# Mutating a nanobody against a Collinsella helix-turn-helix protein

The target was a helix-turn-helix domain protein from Collinsella.

Target sequence: METTLYIDVCQRLGNTVRCWRVDNGFNKIDFCLMARISRPLLDKIESGQANVTISTLARLAEAMDMDVPDLFL

Starting nanobody, numbered sequentially: QVQLQESGGGLVQAGGSLRLSCAASGTDEEMDVMGWYRQAPGKERELVAGIDDDGSTSYADSVKSRFTISRDNAKNTVYLQMNSLKPEDTAVYYCAAIAADPFSDFYWGQGTQVTVSS

Modelled complex:
């Protein structure tokens, strides 16, 4: 059973990624290529269920032109 | 260790066709998402087309209906059929692939030149 904080953090990341992707007009294939992540990983992130590596956070932040903390607002 | 090798580029007259190929070698794993980018001189690199492992595709608006992306999963190969080529399609075309493994490794080809003359 994961902690409440863990669940909240994963959901914040997922919401930020999904909202940014949709707002900027990217489908999942295009976003995967831009952010250099696989489709299964993107699906898991956007559903709020992914425990990601620091490397993945850096790829997302760079692709979305954000700082890493901004991914969790 | 994993290598992407593009082929099929060249010089072609406007209205002509080319078929690009890109094979991934040096791995037993299937690629997840594969795609093609292009970069013309003085321009930013742009995504041209993408395809995932179940065959779903995406295309840039500038190439819709003229270009077709496809893949052969048994060969870890992606293709780009380019029809009705225009001078503005002139660019270096790059293959990209994301491995299906849990680390989502990303691979980039060295590029192949496509030149469309009027």
């Amino acid at each position: 059973m994961e902690t409440t904080l863990y669940i909240d953090v994963c959901q914040r990341l997922g919401n930020t990624v999904r909202c940014w992707r949709v707002d900027n007009g990217f489908n999942k294939i295009d976003f995967c290529l831009m952010a250099r992540i696989s489709r299964p990983l993107l699906d898991k992130i956007e559903s709020g269920q992914a425990n990601v590596t620091i490397s993945t956070l850096a790829r997302l932040a760079e692709a979305m032109d954000m700082d890493v903390p901004d991914l969790f607002l | 260790q994993v290598q992407l090798q593009e082929s099929g580029g060249g010089l072609v007259q406007a209205g002509g066709s080319l078929r690009l190929s890109c094979a991934a070698s040096g791995t037993d794993e299937e690629m997840d998402v594969m795609g093609w980018y292009r970069q013309a001189p003085g321009k930013e690199r742009e995504l041209v087309a993408g395809i995932d492992d179940d065959g779903s595709t995406s295309y840039a608006d500038s190439v819709k209906s003229r270009f077709t992306i496809s893949r052969d999963n048994a060969k870890n190969t992606v293709y780009l059929q380019m029809n009705s080529l225009k001078p503005e399609d002139t660019a270096v075309y790059y293959c990209a692939a994301i491995a299906a493994d849990p680390f989502s490794d990303f691979y980039w080809g060295q590029g192949t030149q496509v030149t469309v003359s009027s």

All structures and outcomes here were computed predictions about the interface, not measurements.

## Mutant 1

The binder received glutamine in place of Ser104, a CDR3 residue that touched target Ile37 and hydrogen-bonded to Ser38 and Arg59. Owing to this mutation, the predicted complex strengthened, and the mutant became the working design. Glutamine kept those contacts and added packing against target Ser38 and Leu41. Its longer reach probably outweighed contacts lost by binder Tyr37 and Ile98.

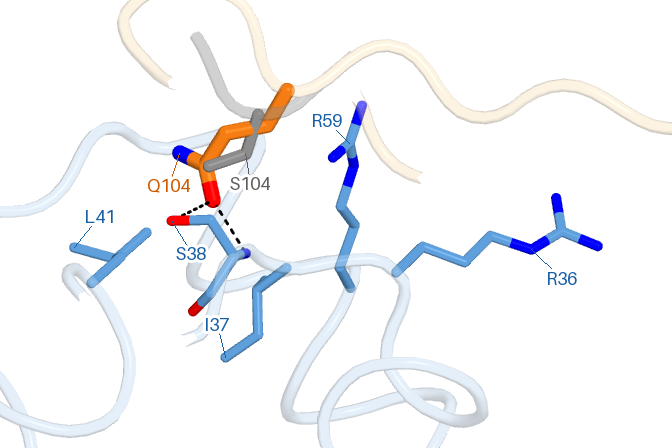
Glutamine (orange) in place of Ser104 (gray), with target Ile37, Ser38, Leu41 and Arg59 (blue). The close-ups each come from a single predicted structure, whose polar contacts are dashed; some don't hold up in repeat predictions, and the text doesn't count them.

## Mutant 2

CDR2 took leucine in place of Asp52, which touched target Ile29 and formed a salt bridge with Arg39, and valine in place of Ser56, which grazed target Ile29. The result was likely a far poorer binder than the working design, and was dropped. No reliable binding arrangement emerged, possibly because leucine could not pair with the arginine's charge.

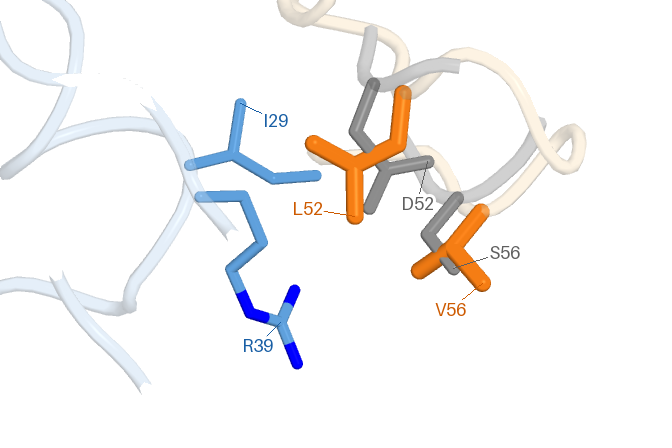
Leucine and valine in place of Asp52 and Ser56, with target Ile29 and Arg39.

## Mutant 3

CDR3 took aspartate in place of Ile98, which lay against target Cys32, Leu33, Arg36 and Ile37, and tyrosine in place of Phe106, which touched target Arg36. Predicted binding strength seemed far lower than for the working design, which stood. The model could not place the binder confidently; burying a charge against a largely nonpolar patch was a plausible cause.

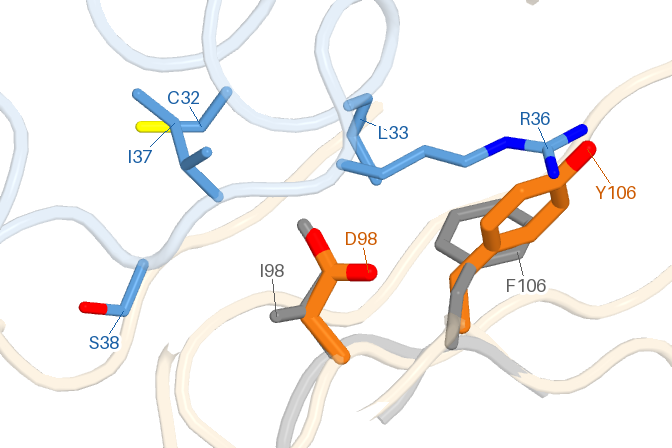
Aspartate and tyrosine in place of Ile98 and Phe106, overlaid on the earlier pose, with target Leu33, Arg36 and Ile37.

## Mutant 4

Next came aspartate in place of Ser56, at the fringe of target Ile29, and valine in place of Ile98, on that same nonpolar patch. This pair was predicted to bind the target more tightly, and both were kept. Asp56 still only grazed the target, while Val98 retained just target Arg36 and Ile37. Valine preserved the nonpolar character, but the contacts did not explain the gain.

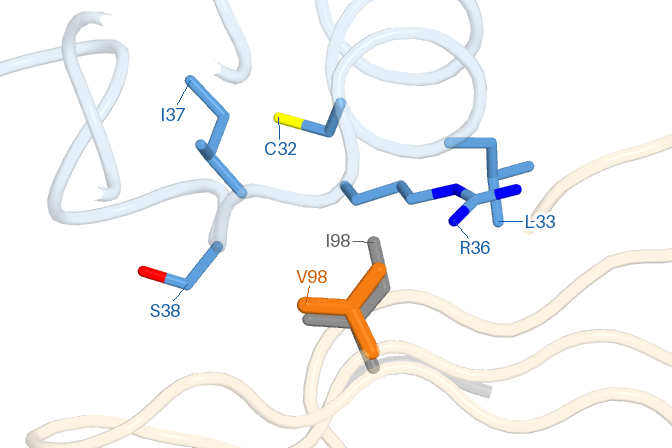
Valine in place of Ile98, with target Cys32, Leu33, Arg36 and Ile37.

## Mutant 5

CDR1 received alanine in place of Val33, which rested against target Cys32, Leu33 and Arg39. With alanine in place, the modelled binder appeared to fall far short of the working design, so valine stayed. Alanine reached only target Leu33, suggesting that valine's branches filled space a lone methyl could not.

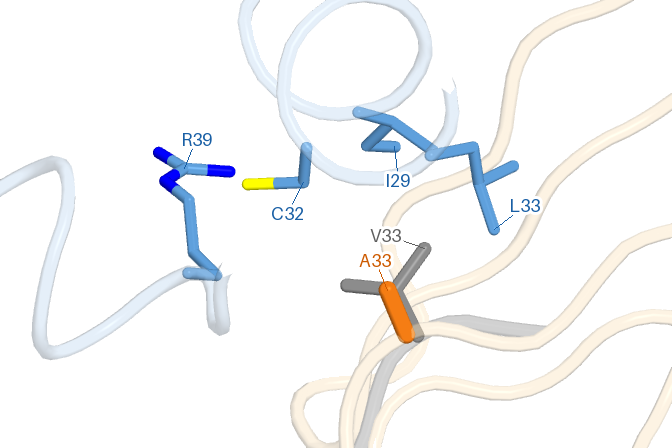
Alanine in place of Val33, with target Cys32, Leu33 and Arg39.

## Mutant 6

CDR3 took aspartate in place of Ala100, which had no stable contact, and glycine in place of Asp101, which hydrogen-bonded to target Ser38. Following these mutations, the target was expected to be bound better, and both joined the working design. Asp100 took over the hydrogen bond and packed against target Ser38 and Pro40, while Gly101 made no lasting contact. The aspartate was perhaps better positioned one residue earlier, though neither mutation was tested alone.

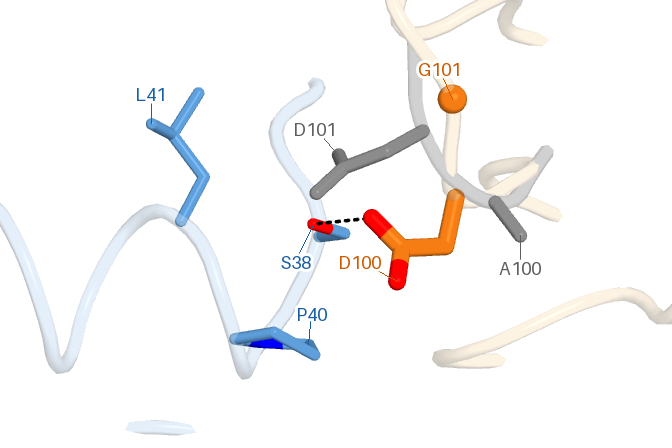
Aspartate and glycine in place of Ala100 and Asp101, with target Ser38 and Pro40.

## Mutant 7

The binder received arginine in place of Gly35 in CDR1 and tryptophan in place of Ile51 in CDR2. The originals only brushed target Leu33 and Ile29, respectively. Owing to this pair, the predicted complex weakened greatly, and both were discarded. No dependable pose was found, perhaps because such bulky residues crowded the interface or the nanobody's own fold.

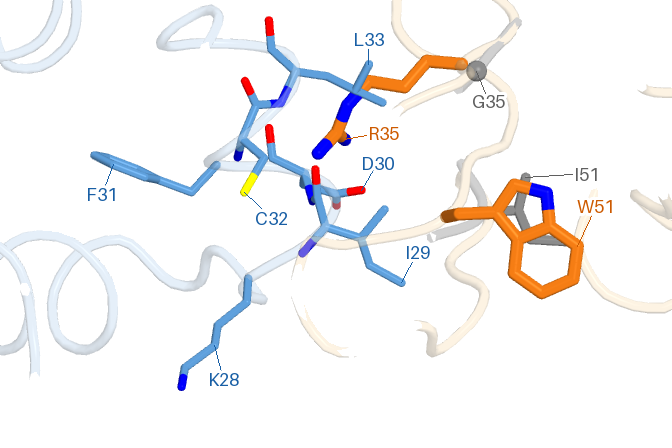
Arginine and tryptophan in place of Gly35 and Ile51, overlaid on the earlier pose, with target Ile29 and Leu33.

## Mutant 8

This mutant carried isoleucine in place of Glu30 in CDR1, with asparagine in place of Gly101 and glycine in place of Phe103 in CDR3. Of the originals, only Phe103 grazed the target, at Arg59. The trio made a likely better binder and entered the working design. The new residues gained no contacts, and binder Val98 lost target Arg36, leaving the improvement unexplained.

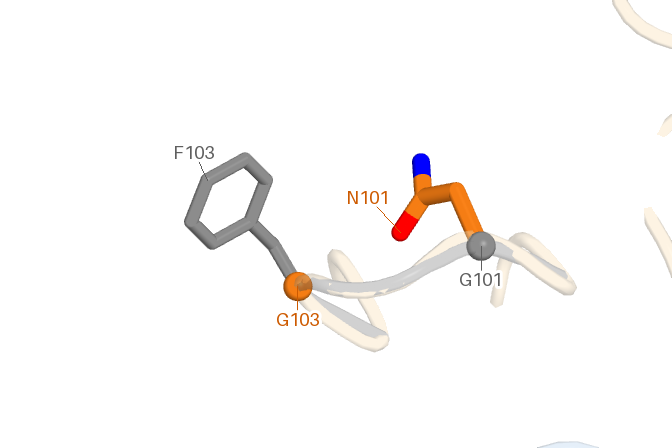
Asparagine and glycine in place of Gly101 and Phe103, with no target residue nearby.

## Mutant 9

CDR2 received glycine in place of Asp54, which had no persistent target contact. Computed binding strength seemed level with the working design, which was retained. Glycine made no contact either, as suited a position away from the interface.

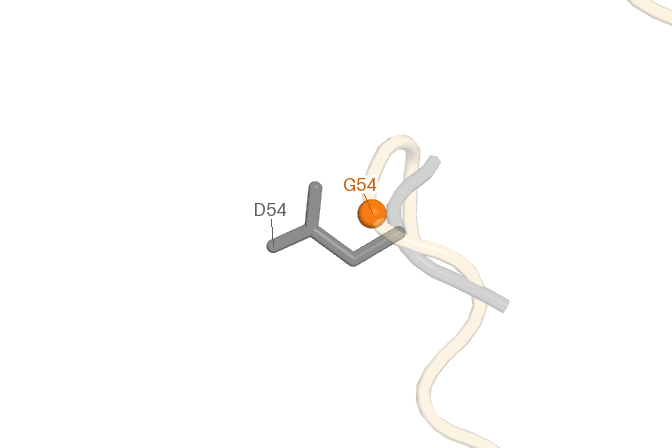
Glycine in place of Asp54, with no target residue nearby.

## Mutant 10

CDR3 took serine in place of Asp100, leucine in place of Gly103 and serine in place of Gln104. Between them, the originals engaged target Ser38, Pro40, Leu41 and Arg59. This combination was predicted to bind far more loosely and was rejected. Ser100 disengaged, and Ser104 kept the hydrogen bonds but traded target Leu41 for Ile37. Gains such as a backbone hydrogen bond from Leu103 to target Arg59 apparently could not compensate.

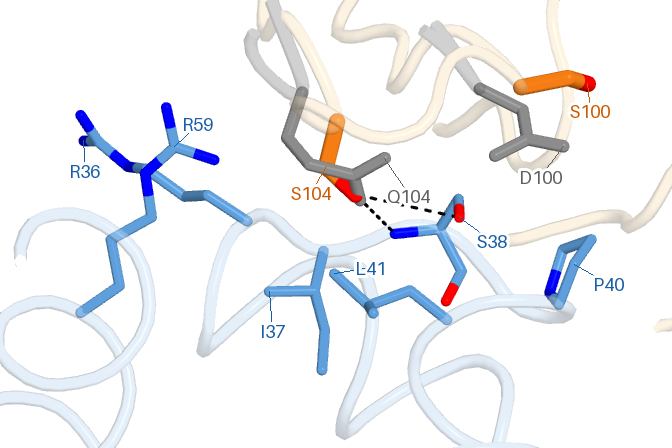
Serines in place of Asp100 and Gln104, with target Ser38, Pro40 and Leu41.

## Mutant 11

CDR1 received asparagine in place of Gly35, which skimmed target Leu33. With asparagine in place, the modelled binder appeared to underperform the working design by far, so glycine stayed. Asparagine packed against that leucine, but binder Val33, Leu47 and Ser58 each lost a contact while others formed around target Arg39. The added side chain may have pushed the binder out of position.

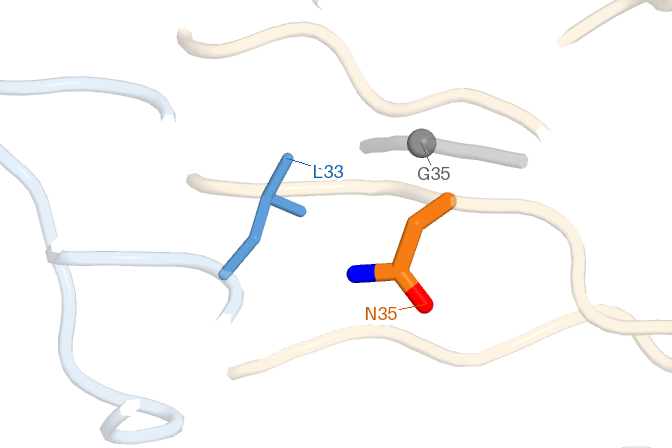
Asparagine in place of Gly35, with target Leu33.

## Mutant 12

Glycines went in place of Asp56, which grazed target Ile29, and Asp100, which held target Ser38 and Pro40. Following these mutations, the target was expected to be bound worse, and neither was kept. Gly56 remained peripheral, whereas Gly100 lost the aspartate's contacts, making it the likelier cause.

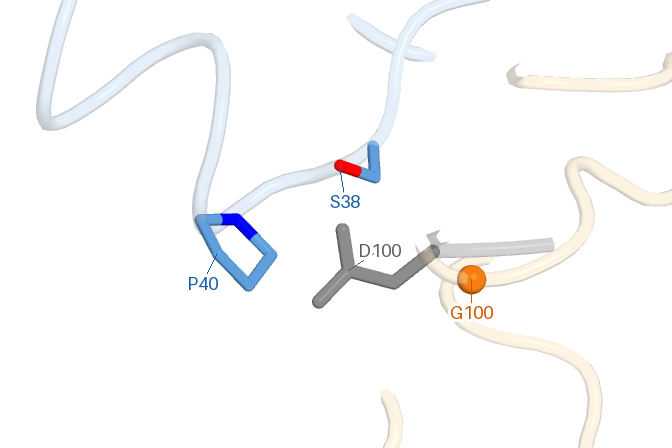
Glycine in place of Asp100, with target Ser38 and Pro40.

## Mutant 13

CDR3 took glutamine in place of Ala96, which brushed target Leu33, and isoleucine in place of Phe106, which leaned on target Arg36. Owing to these mutations, the predicted complex weakened, and both were dropped. Gln96 hydrogen-bonded to the backbone of target Leu33, and Ile106 touched target Arg36 and Arg59. These added contacts did not explain the decline, though an aromatic ring may suit arginine better.

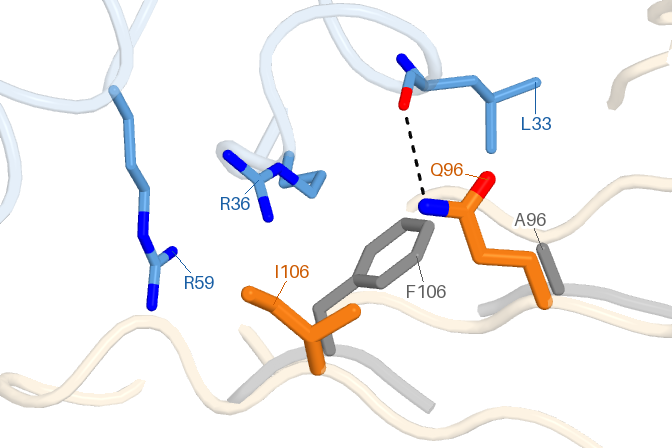
Glutamine and isoleucine in place of Ala96 and Phe106, with target Leu33, Arg36 and Arg59.

## Mutant 14

CDR1 took tryptophan in place of Asp32, which touched target Ser38 and hydrogen-bonded to the Arg39 backbone, and alanine in place of Val33, which met target Cys32 and Leu33. This was likely a far poorer binder and was set aside. No trustworthy pose emerged. The alanine had already been costly alone, so tryptophan's share remained unknown.

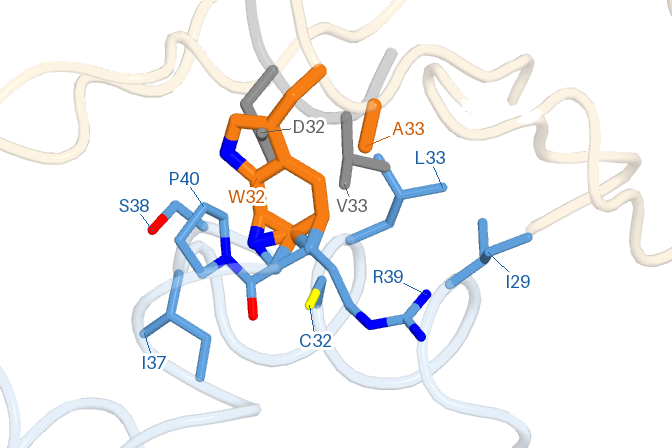
Tryptophan and alanine in place of Asp32 and Val33, with target Cys32, Leu33, Ser38 and Arg39.

## Mutant 15

Tyrosines went in place of Met34 in CDR1, which skimmed target Leu33, and Ser58 in CDR2, which hydrogen-bonded to target Asn27 and Asp30. Predicted binding strength seemed about level with the working design, which stood. Tyr34 stayed marginal, while Tyr58 packed against target Asn27, Ile29 and Asp30. That packing, with a new salt bridge from binder Asp56 to target Arg39, may have offset the lost hydrogen bonds.

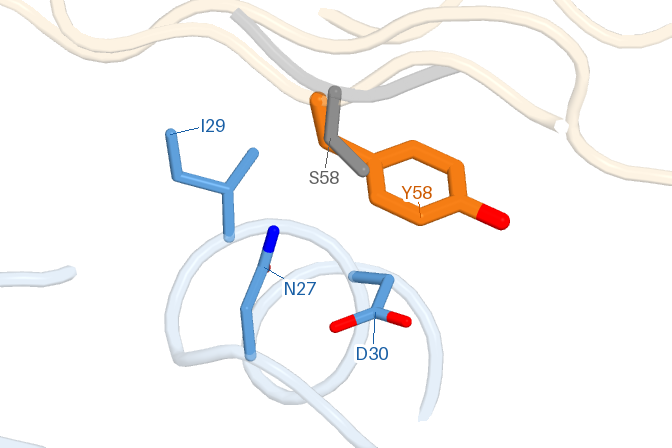
Tyrosine in place of Ser58, with target Asn27, Ile29 and Asp30.

## Mutant 16

CDR3 took glutamate in place of Pro102, which lacked stable contacts, and serine in place of Gln104, which engaged target Ser38, Leu41 and Arg59. This pair was predicted to bind far more loosely and was discarded. Glu102 found no partner, Ser104 missed target Leu41, and binder Asp100 released target Ser38. The loop's hold around that serine had probably loosened.

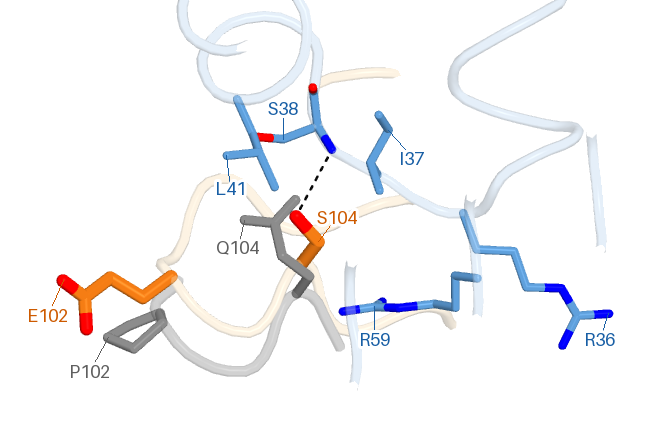
Glutamate and serine in place of Pro102 and Gln104, with target Ser38, Leu41 and Arg59.

## Mutant 17

The binder received serine in place of Asp100, which held target Ser38 and Pro40, and leucine in place of Gly103, which grazed target Arg59. With both in place, the modelled binder appeared to underperform the working design, and neither was kept. Again Ser100 disengaged and Leu103's backbone bonded to the arginine. The decline was milder than for mutant 10, which also lacked Gln104, supporting that glutamine's value.

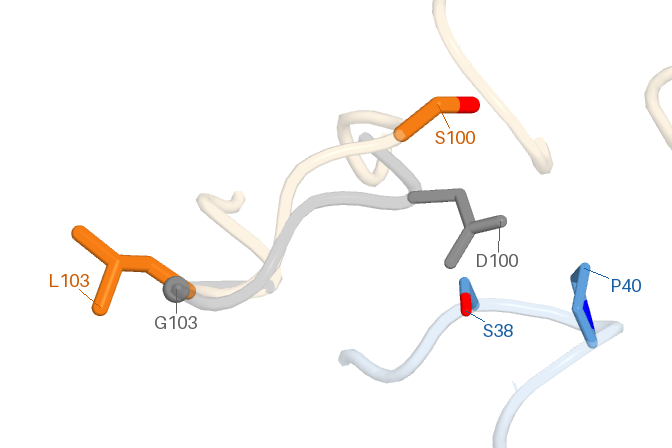
Serine and leucine in place of Asp100 and Gly103, with target Ser38 and Pro40.

## Mutant 18

CDR1 took tyrosine in place of Asp32, a partner of target Ser38 and Arg39, and lysine in place of Gly35, beside target Leu33. Following these mutations, the target was expected to be bound far worse, and both were rejected. The pose was uncertain, but crowding at position 35 would fit every replacement tried there.

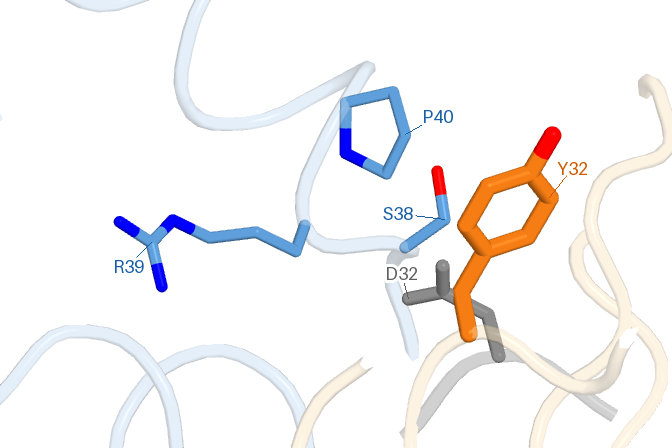
Tyrosine in place of Asp32, with target Ser38, Arg39 and Pro40.

## Mutant 19

The binder received aspartate in place of Ser58, which hydrogen-bonded to target Asn27 and Asp30, and tyrosine in place of Phe106, against target Arg36. Owing to this pair, the predicted complex weakened, and the working design stood. Tyr106 kept the arginine contact, but Asp58 sat close to target Asp30, suggesting repulsion between like charges.

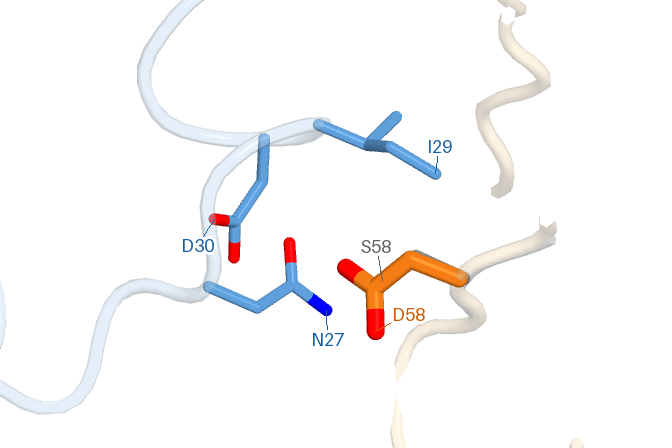
Aspartate in place of Ser58, with target Asn27, Ile29 and Asp30.

## What the predictions favored

Mutant 8 was the best design, with a confidently modelled interface and far better predicted binding than the start.

Final sequence: QVQLQESGGGLVQAGGSLRLSCAASGTDEIMDVMGWYRQAPGKERELVAGIDDDGDTSYADSVKSRFTISRDNAKNTVYLQMNSLKPEDTAVYYCAAVADNPGQDFYWGQGTQVTVSS

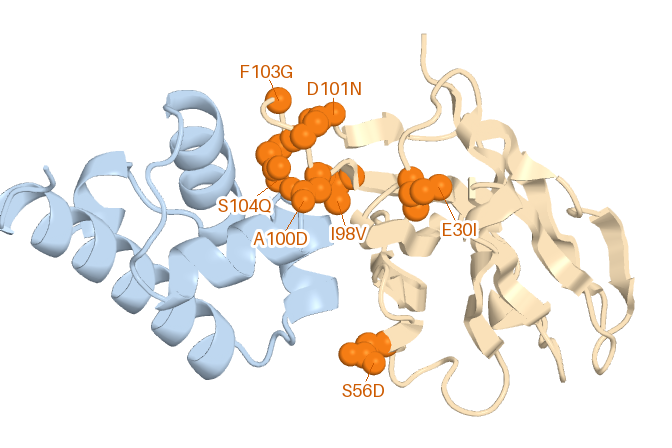
The final complex, with the target pale blue, the binder pale orange and mutated side chains as orange spheres.

The predictions favored polar side chains that both hydrogen-bonded and packed around target residues 38 to 41: binder Asp32, Asp100 and Gln104, the last being the only gain shown alone. They favored nonpolar Val33, Leu47 and Val98 along target Cys32, Leu33 and Ile37, and possibly an aromatic residue at binder position 106 against target Arg36. Binder Asp52 supplied a negative partner for target Arg39, while binder position 58 accepted uncharged serine or tyrosine.

The predictions disfavored enlarging binder Gly35 or shrinking Val33 or Gln104. Combined mutations also argued, less directly, against removing Asp52 or Asp100, adding bulk at position 32, and placing negative charge at 58 or 98.